Designing a minibinder against C-type lectin lectoxin-Thr1

The target is C-type lectin lectoxin-Thr1, from Ostreidae.

Target sequence: MGSYLFPTLLIIIVSLKQSAGRCGHGRVEYGGKCYWFVKEPKTFFDALMVAYRARCQLLELQNKKEQWWLDLYLRLQGMNSVWLGFTDIQKEGHWIALSNRTKMTYSSWKRGEPNNAGGKEHCAVYTTEALGWIDYNCTGKLQFVCKY

Starting binder sequence: WTRRERLKMESADLFAELLELMAKNPDASMEYPRKFLDIMFKFQEYQRDPNPKLSDLEELIKEIRELIKKLQ

Structure prediction before any mutation:
């Protein structure tokens, strides 16, 4: 009698989490904000253009709680590395947030990063492998997260 | 509509054209990354501003047209 309700309800709950009503289809709610996890790899600027058209922002991690949630959810989605909305393209070593051109208030660089390997790494990436941030060539193709 | 409103609309149309050009040519975004970011930041600032200077809008429009020409 009750056992059929539990498996069905769990499947519905998982489906509703992936398609959260407040955030719309394909978005996930966390901390009162909505996140679109985009699995198609794009260059940094292509990801930025997708975000512009979708009227969301390339994810700018704000604190450790958001980062831990991001890490968990990336793993659940089968994702590993995602672009962050931070860059030093304008001036090497001076990392800024794309949303407001200001210096970052939170960062979680992997030890030894950013290292600008090869002199061409000007875009920030979160990677589950490092549990932190690396700088990366902006022409690489990576998945990304867009925040509403 | 005012001249300011027309220039804001024109800058938005041109910025959309720039994005379409870059989408068709994926490597184009990396030819002038600093110039593109400069344009993007100005565009965002002027769109948020209820009263941007007309000269700033005109210069932004010129900068967008120049970048489009370089990428074609």
């Amino acid at each position: 009698m009750g056992s059929y309700l539990f498996p069905t309800l769990l499947i519905i709950i998982v489906s509703l989490k992936q398609s959260a009503g407040r955030c719309g289809h394909g978005r996930v709610e966390y901390g009162g904000k909505c996140y679109w996890f985009v699995k198609e790899p794009k260059t940094f600027f292509d990801a930025l253009m997708v975000a512009y058209r979708a009227r969301c922002q390339l994810l700018e991690l704000q604190n450790k709680k958001e980062q831990w949630w991001l890490d968990l959810y990336l793993r659940l989605q089968g994702m590993n590395s995602v672009w962050l909305g931070f860059t030093d393209i304008q001036k090497e070593g001076h990392w800024i947030a794309l949303s407001n051109r200001t210096k970052m208030t939170y960062s979680s660089w992997k030890r030894g990063e950013p290292n600008n390997a090869g002199g061409k790494e000007h875009c920030a990436v979160y990677t589950t492998e490092a549990l932190g941030w690396i700088d990366y060539n902006c022409t690489g193709k990576l998945q990304f997260v867009c925040k509403y | 509509w005012t001249r300011r409103e027309r220039l804001k609309m024109e800058s938005a149309d041109l910025f959309a054209e720039l994005l379409e050009l870059m989408a068709k040519n994926p490597d184009a975004s990396m030819e002038y990354p600093r110039k593109f970011l400069d344009i993007m930041f100005k565009f965002q600032e002027y769109q948020r501003d209820p009263n941007p200077k007309l000269s700033d809008l005109e210069e932004l429009i010129k900068e967008i047209r120049e970048l489009i020409k370089k990428l074609q």

Nothing here is measured in the laboratory; all structures and effects on binding are computed predictions.

Problem 1. Would Q44R, in the binder's helix 3, be preferred over the starting design?

Solution. No; predicted binding is about the same. Neither design docks convincingly, so contacts cannot show what the added positive charge does. The starting design remains the incumbent, the best so far, on which each step builds.

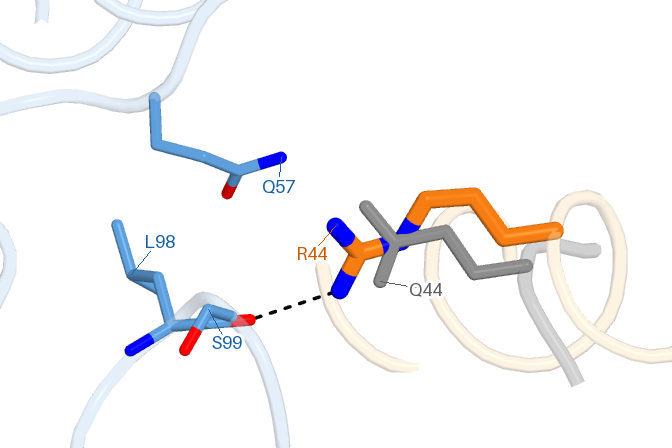
Q44R near target Gln57, Leu98 and Ser99, with the old side chain gray, the new one orange and target residues blue. Here and below, any dashes link polar atoms that lie close in one sampled model; the discussion ignores those that don't recur across predictions.

Problem 2. Is F41A, in helix 3, enhancing, neutral or detrimental for predicted affinity?

Solution. Detrimental, so it is dropped. Alanine removes a large hydrophobic ring, but without a reliable placement for either design, no particular contact explains the loss.

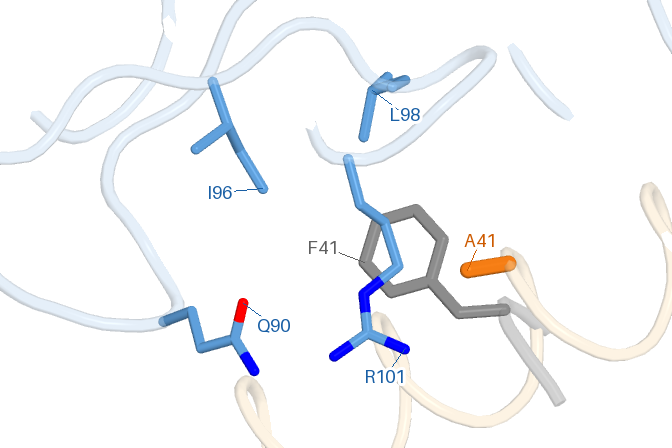
F41A near target Ile96, Leu98 and Arg101.

Problem 3. Can I order E31K+M40F, in helices 2 and 3, without worrying about losing binding?

Solution. Yes, binding is predicted to improve greatly, and this becomes the incumbent. The binder now takes a definite position, with its Phe40 against target Leu48, while its Lys31 makes no lasting contact. A rigid ring meeting leucine is a plausible cause, though neither change is tested alone.

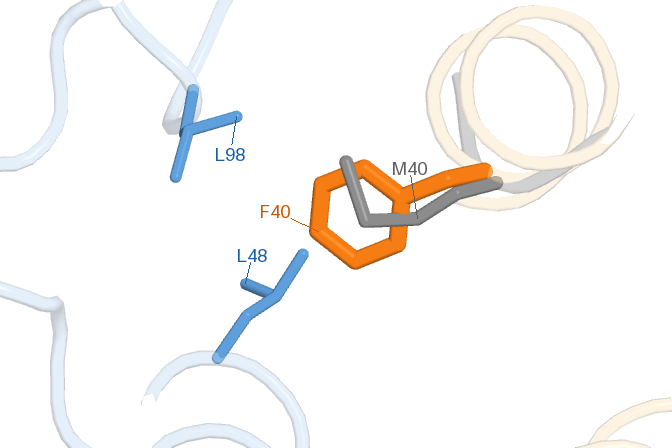
M40F near target Leu48 and Leu98.

Problem 4. Would L19R+P33W, in helices 1 and 3, be preferred over the incumbent?

Solution. No, the incumbent is predicted to bind far better. Its Leu19 rests against target Met49 and Tyr52, and its Pro33 against target Phe45, whereas the variant has no dependable placement. Charge in a hydrophobic patch, a bulky ring replacing compact proline, or both may be responsible.

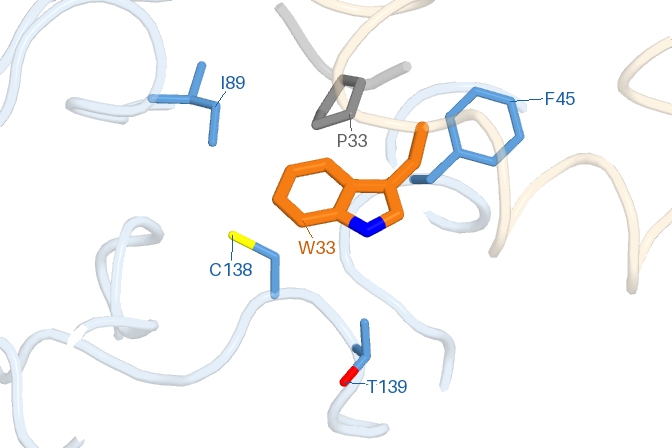
P33W near target Phe45 and Ile89.

Problem 5. How would you classify the effect of M30F+P33S+F41R, in helices 2 and 3?

Solution. Strongly detrimental to predicted affinity. In the incumbent, Met30 meets target Phe45, Cys138 and Thr139; Pro33 meets target Phe45; and Phe41 meets target Ile96, Leu98 and Arg101. The variant no longer docks reliably. Arginine beside target Arg101 could be repelled, but the other changes may share the blame.

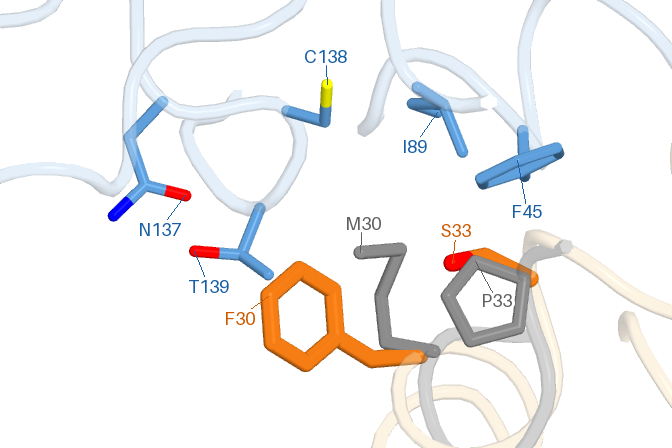
M30F+P33S, laid onto the earlier design's pose, near target Phe45, Cys138 and Thr139.

Problem 6. Is K42Y+Q44I, in helix 3, safe to order?

Solution. No, binding is expected to drop. Binder position 42 only grazes target Arg101 either way. Binder Ile44 touches target Tyr52 but cannot make Gln44's hydrogen bond to the backbone of target Leu98. That loss may outweigh both the new packing and a hydrogen bond gained between binder Asp38 and target Gln90.

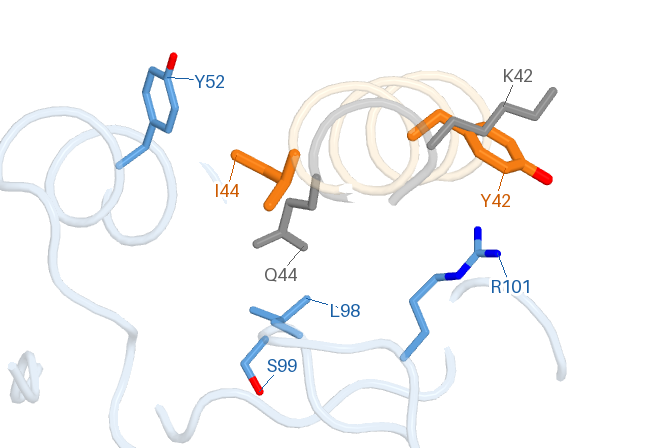
K42Y+Q44I near target Tyr52, Leu98 and Arg101.

Problem 7. Would F36V+L37F+D38G, in helix 3, engage the target better than the incumbent?

Solution. No, modelled binding is far worse. Beforehand, binder Phe36 and Leu37 share target Phe45, Leu37 also reaches target Ile89 and Gln90, and binder Asp38 brushes target Gln90 and Arg101. Afterwards the binder's position is uncertain. Redistributing bulk may spoil the fit, and glycine may loosen the helix.

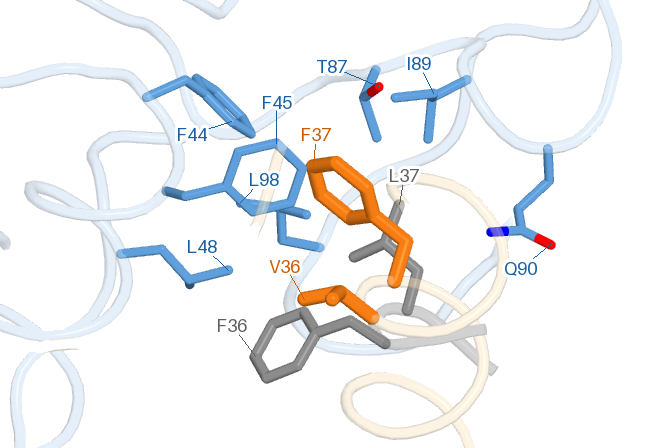
F36V+L37F near target Phe45, Ile89 and Gln90.

Problem 8. Is D27K+M30E+K53P, in helix 2 and a loop, enhancing, neutral or detrimental?

Solution. Enhancing, by prediction, and all three changes are kept. Binder positions 27 and 53 have no consistent target contact before or after. Binder Glu30 retains target Thr139 but loses Phe45 and Cys138, and the salt bridge from binder Glu20 to target Arg53 disappears. These contacts do not explain the gain.

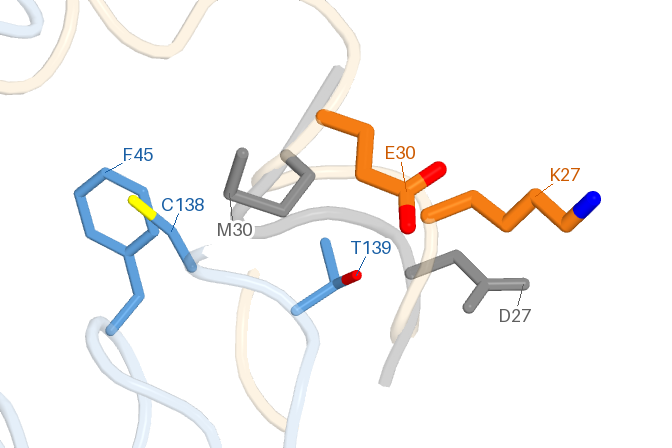
D27K+M30E near target Phe45, Cys138 and Thr139.

Problem 9. Can I order Q44W+R48K, in helix 3, and expect binding to hold?

Solution. No, predicted binding falls sharply. Binder Gln44 and Arg48 hydrogen-bond to the target backbone at Leu98 and Ser99 respectively, while the variant finds no settled position. Tryptophan may be too bulky here, and lysine lacks arginine's reach and spread of donors.

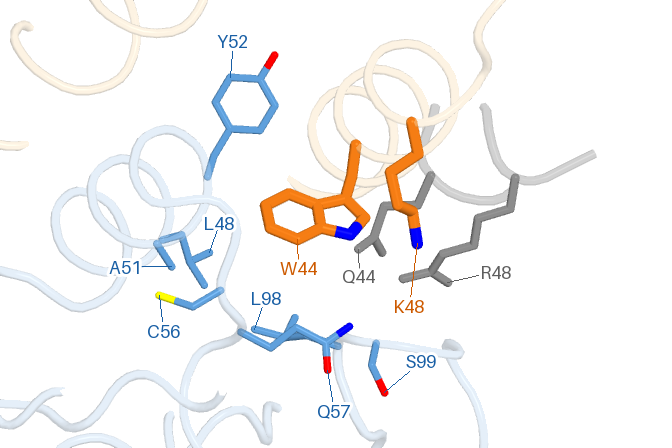
Q44W+R48K near target Tyr52, Leu98 and Ser99.

Problem 10. Would A16Y+R34H, in helices 1 and 3, be favored over the incumbent?

Solution. No, the incumbent is computed to bind better. Binder Ala16 skims target Arg53, whereas Tyr16 leans on target Tyr52. Binder His34 keeps Arg34's hydrogen bond to the backbone of target Ile89, but its packing shifts from Ile89 to target Gln90, and its own backbone no longer bonds to Gln90. Uncovering Ile89 may matter, though the tyrosine could also contribute.

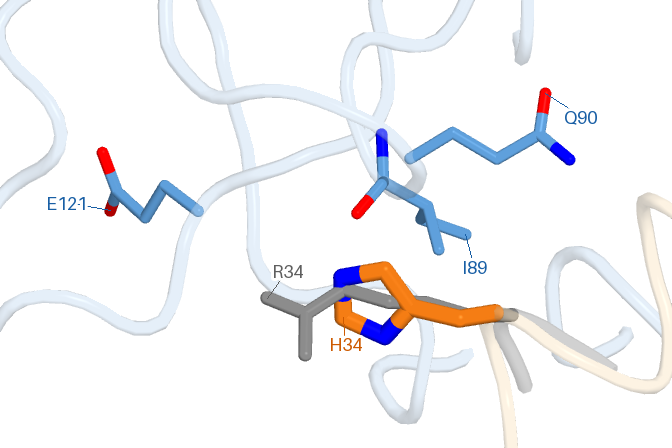
R34H near target Ile89 and Gln90.

Problem 11. What class of effect does R34K+F41Y+R48Q, in helix 3, have on affinity?

Solution. A strongly detrimental one is predicted. Binder Lys34 still lies against target Ile89 but loses the hydrogen bond to its backbone. Binder Tyr41 keeps target Arg101 while losing Ile96 and Leu98, perhaps because a hydroxyl suits that hydrophobic patch poorly. The shorter binder Gln48 no longer reaches target Ser99. This step alone cannot separate these losses.

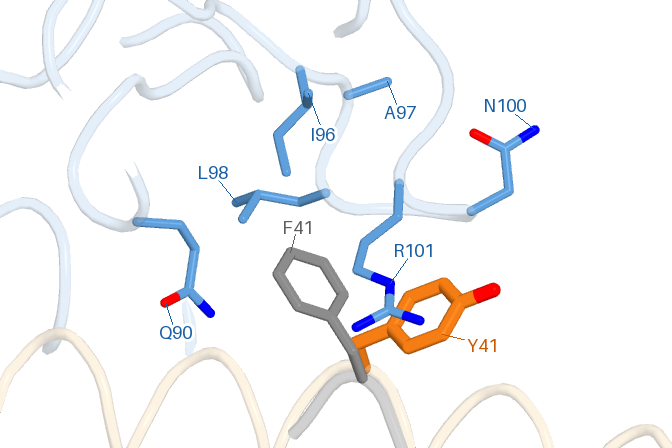
F41Y near target Ile96, Leu98 and Arg101.

Problem 12. Can I order L37M, in helix 3, without risking binding?

Solution. Yes, a large improvement is predicted, making this the incumbent. Binder Leu37 contacts target Phe45 and Ile89; Met37 contacts Ile89 and Gln90. Elsewhere, binder Leu19, Glu20 and Met22 gain target Leu48, Met49 and Phe45 respectively. Binder Met22 leaves target Met49, Pro33 leaves target Phe45, and Arg34's backbone loses its bond to target Gln90. Flexible, unbranched methionine may let helix 1 settle more favorably.

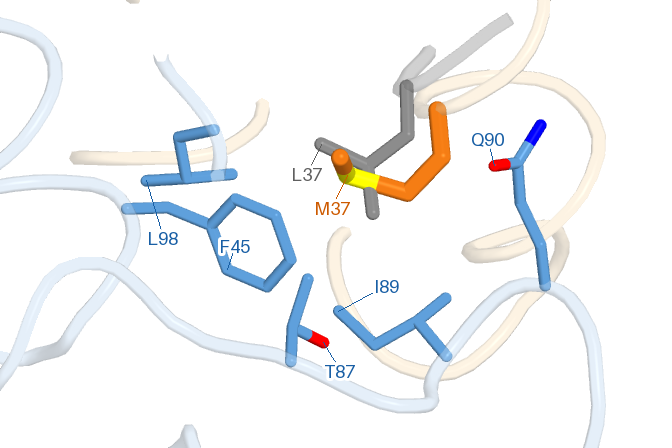
L37M near target Phe45, Ile89 and Gln90.

Problem 13. Would P26E+R34Y+F36I, in helices 2 and 3, be preferred over the incumbent?

Solution. No, predicted binding is far weaker. Binder position 26 loses target Thr139, and position 34 trades target Ile89 for packing and a backbone hydrogen bond with Gln90. Binder Ile36 still meets target Phe45. Binder Met37 and Phe40 gain target Phe45 and Leu48 respectively, but Leu19 and Ala23 lose target Leu48 and Asp46. The new contacts apparently fail to compensate.

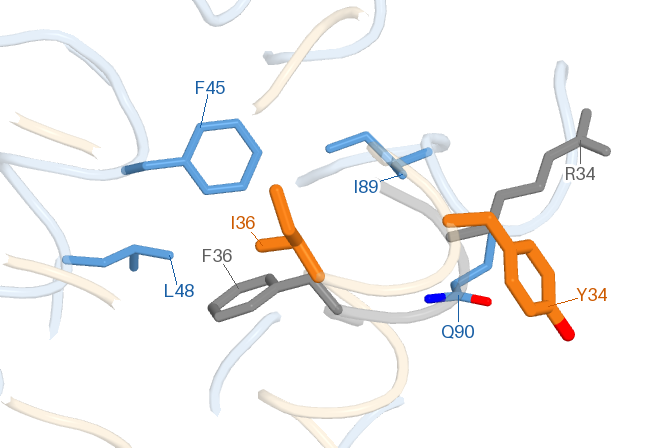
R34Y+F36I near target Phe45, Ile89 and Gln90.

Problem 14. Is R34K alone enhancing, neutral or detrimental?

Solution. Neutral in the prediction, so the incumbent stays. Lysine gives up the hydrogen bond to the backbone of target Ile89 but still lies against that residue. The bond therefore seems dispensable, which points to the other changes as the likelier trouble in step 11.

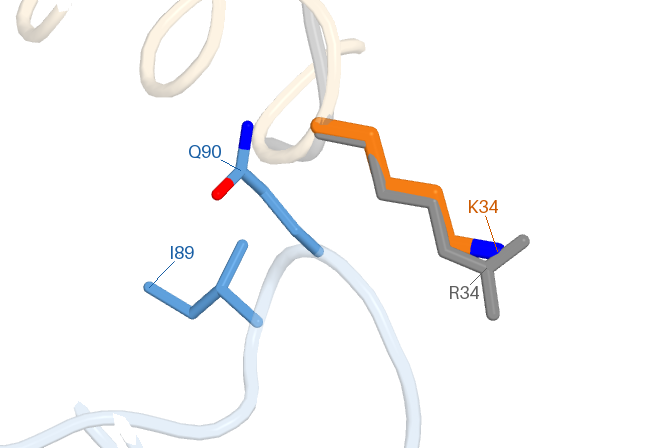
R34K near target Ile89 and Gln90.

Problem 15. Is R34K+L57I, in helices 3 and 4, safe to order?

Solution. Yes, binding is expected to hold steady, and the incumbent stays. Binder Lys34 again touches target Ile89 without the hydrogen bond. Binder position 57 swaps similar hydrophobic side chains, neither in regular contact with the target.

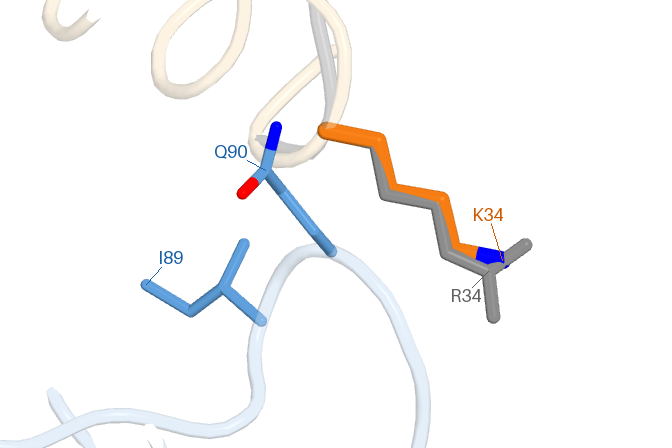
R34K beside target Ile89 and Gln90.

Problem 16. Would L18A+R34K, in helices 1 and 3, be favored over the incumbent?

Solution. Yes, it is predicted to bind better, and both changes are kept. Binder Lys34 behaves as before, position 18 has no persistent target contact in either form, and binder Phe40 gains contact with target Leu48. Since R34K alone is neutral, L18A probably makes the difference, perhaps by adjusting how the binder's helices fit together.

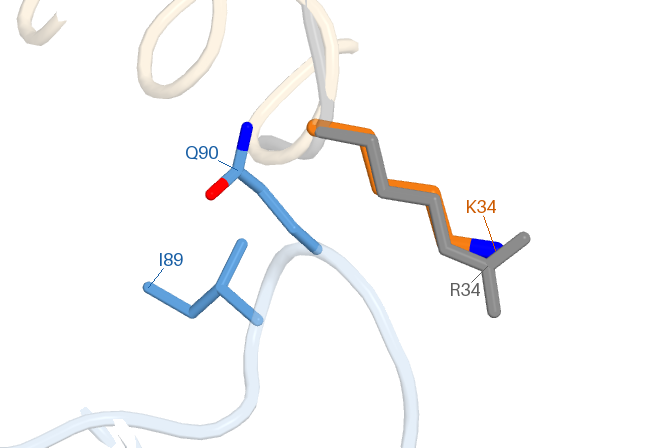
R34K with target Ile89 and Gln90.

The best design overall carries L18A+D27K+M30E+E31K+R34K+L37M+M40F+K53P. It has a confidently modelled interface and is predicted to bind far better than the start.

Final sequence: WTRRERLKMESADLFAEALELMAKNPKASEKYPKKFMDIFFKFQEYQRDPNPPLSDLEELIKEIRELIKKLQ

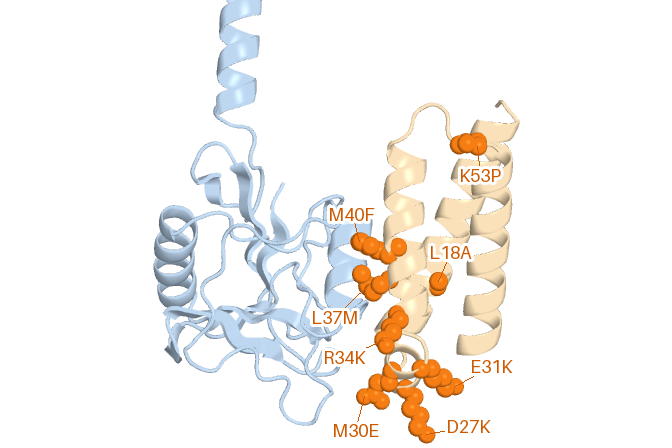
The whole final complex, with the target pale blue, the binder pale orange and side chains that differ from the start as orange spheres.

The predictions favor a hydrophobic binder face covering two target regions. Binder Phe15, Leu19, Met22, Ala23, Phe36 and Phe43 cover the helical surface bearing target Phe45, Leu48, Met49 and Tyr52. A flexible methionine at binder position 37 and a phenylalanine at 40 link that surface to the target's loops, where binder Phe41 meets Gln90, Ile96, Leu98 and Arg101. Single changes support Met37 and Phe41 most directly. At binder position 34, either arginine or lysine supplies a long chain to lie against target Ile89.

Polar contacts complete the predicted interface: binder Gln44 and Arg48 bond to the target backbone at Leu98 and Ser99, binder Asp38 bonds to target Gln90, and binder Glu20 again forms a salt bridge with target Arg53.

The predictions argue against shrinking binder Phe41 to alanine. With less certainty, because the changes come in groups, they also disfavor arginine at binder position 19, arginine or tyrosine at 41, rings at 34, branched aliphatic replacements for Phe36, and giving up Pro33, Gln44 or Arg48.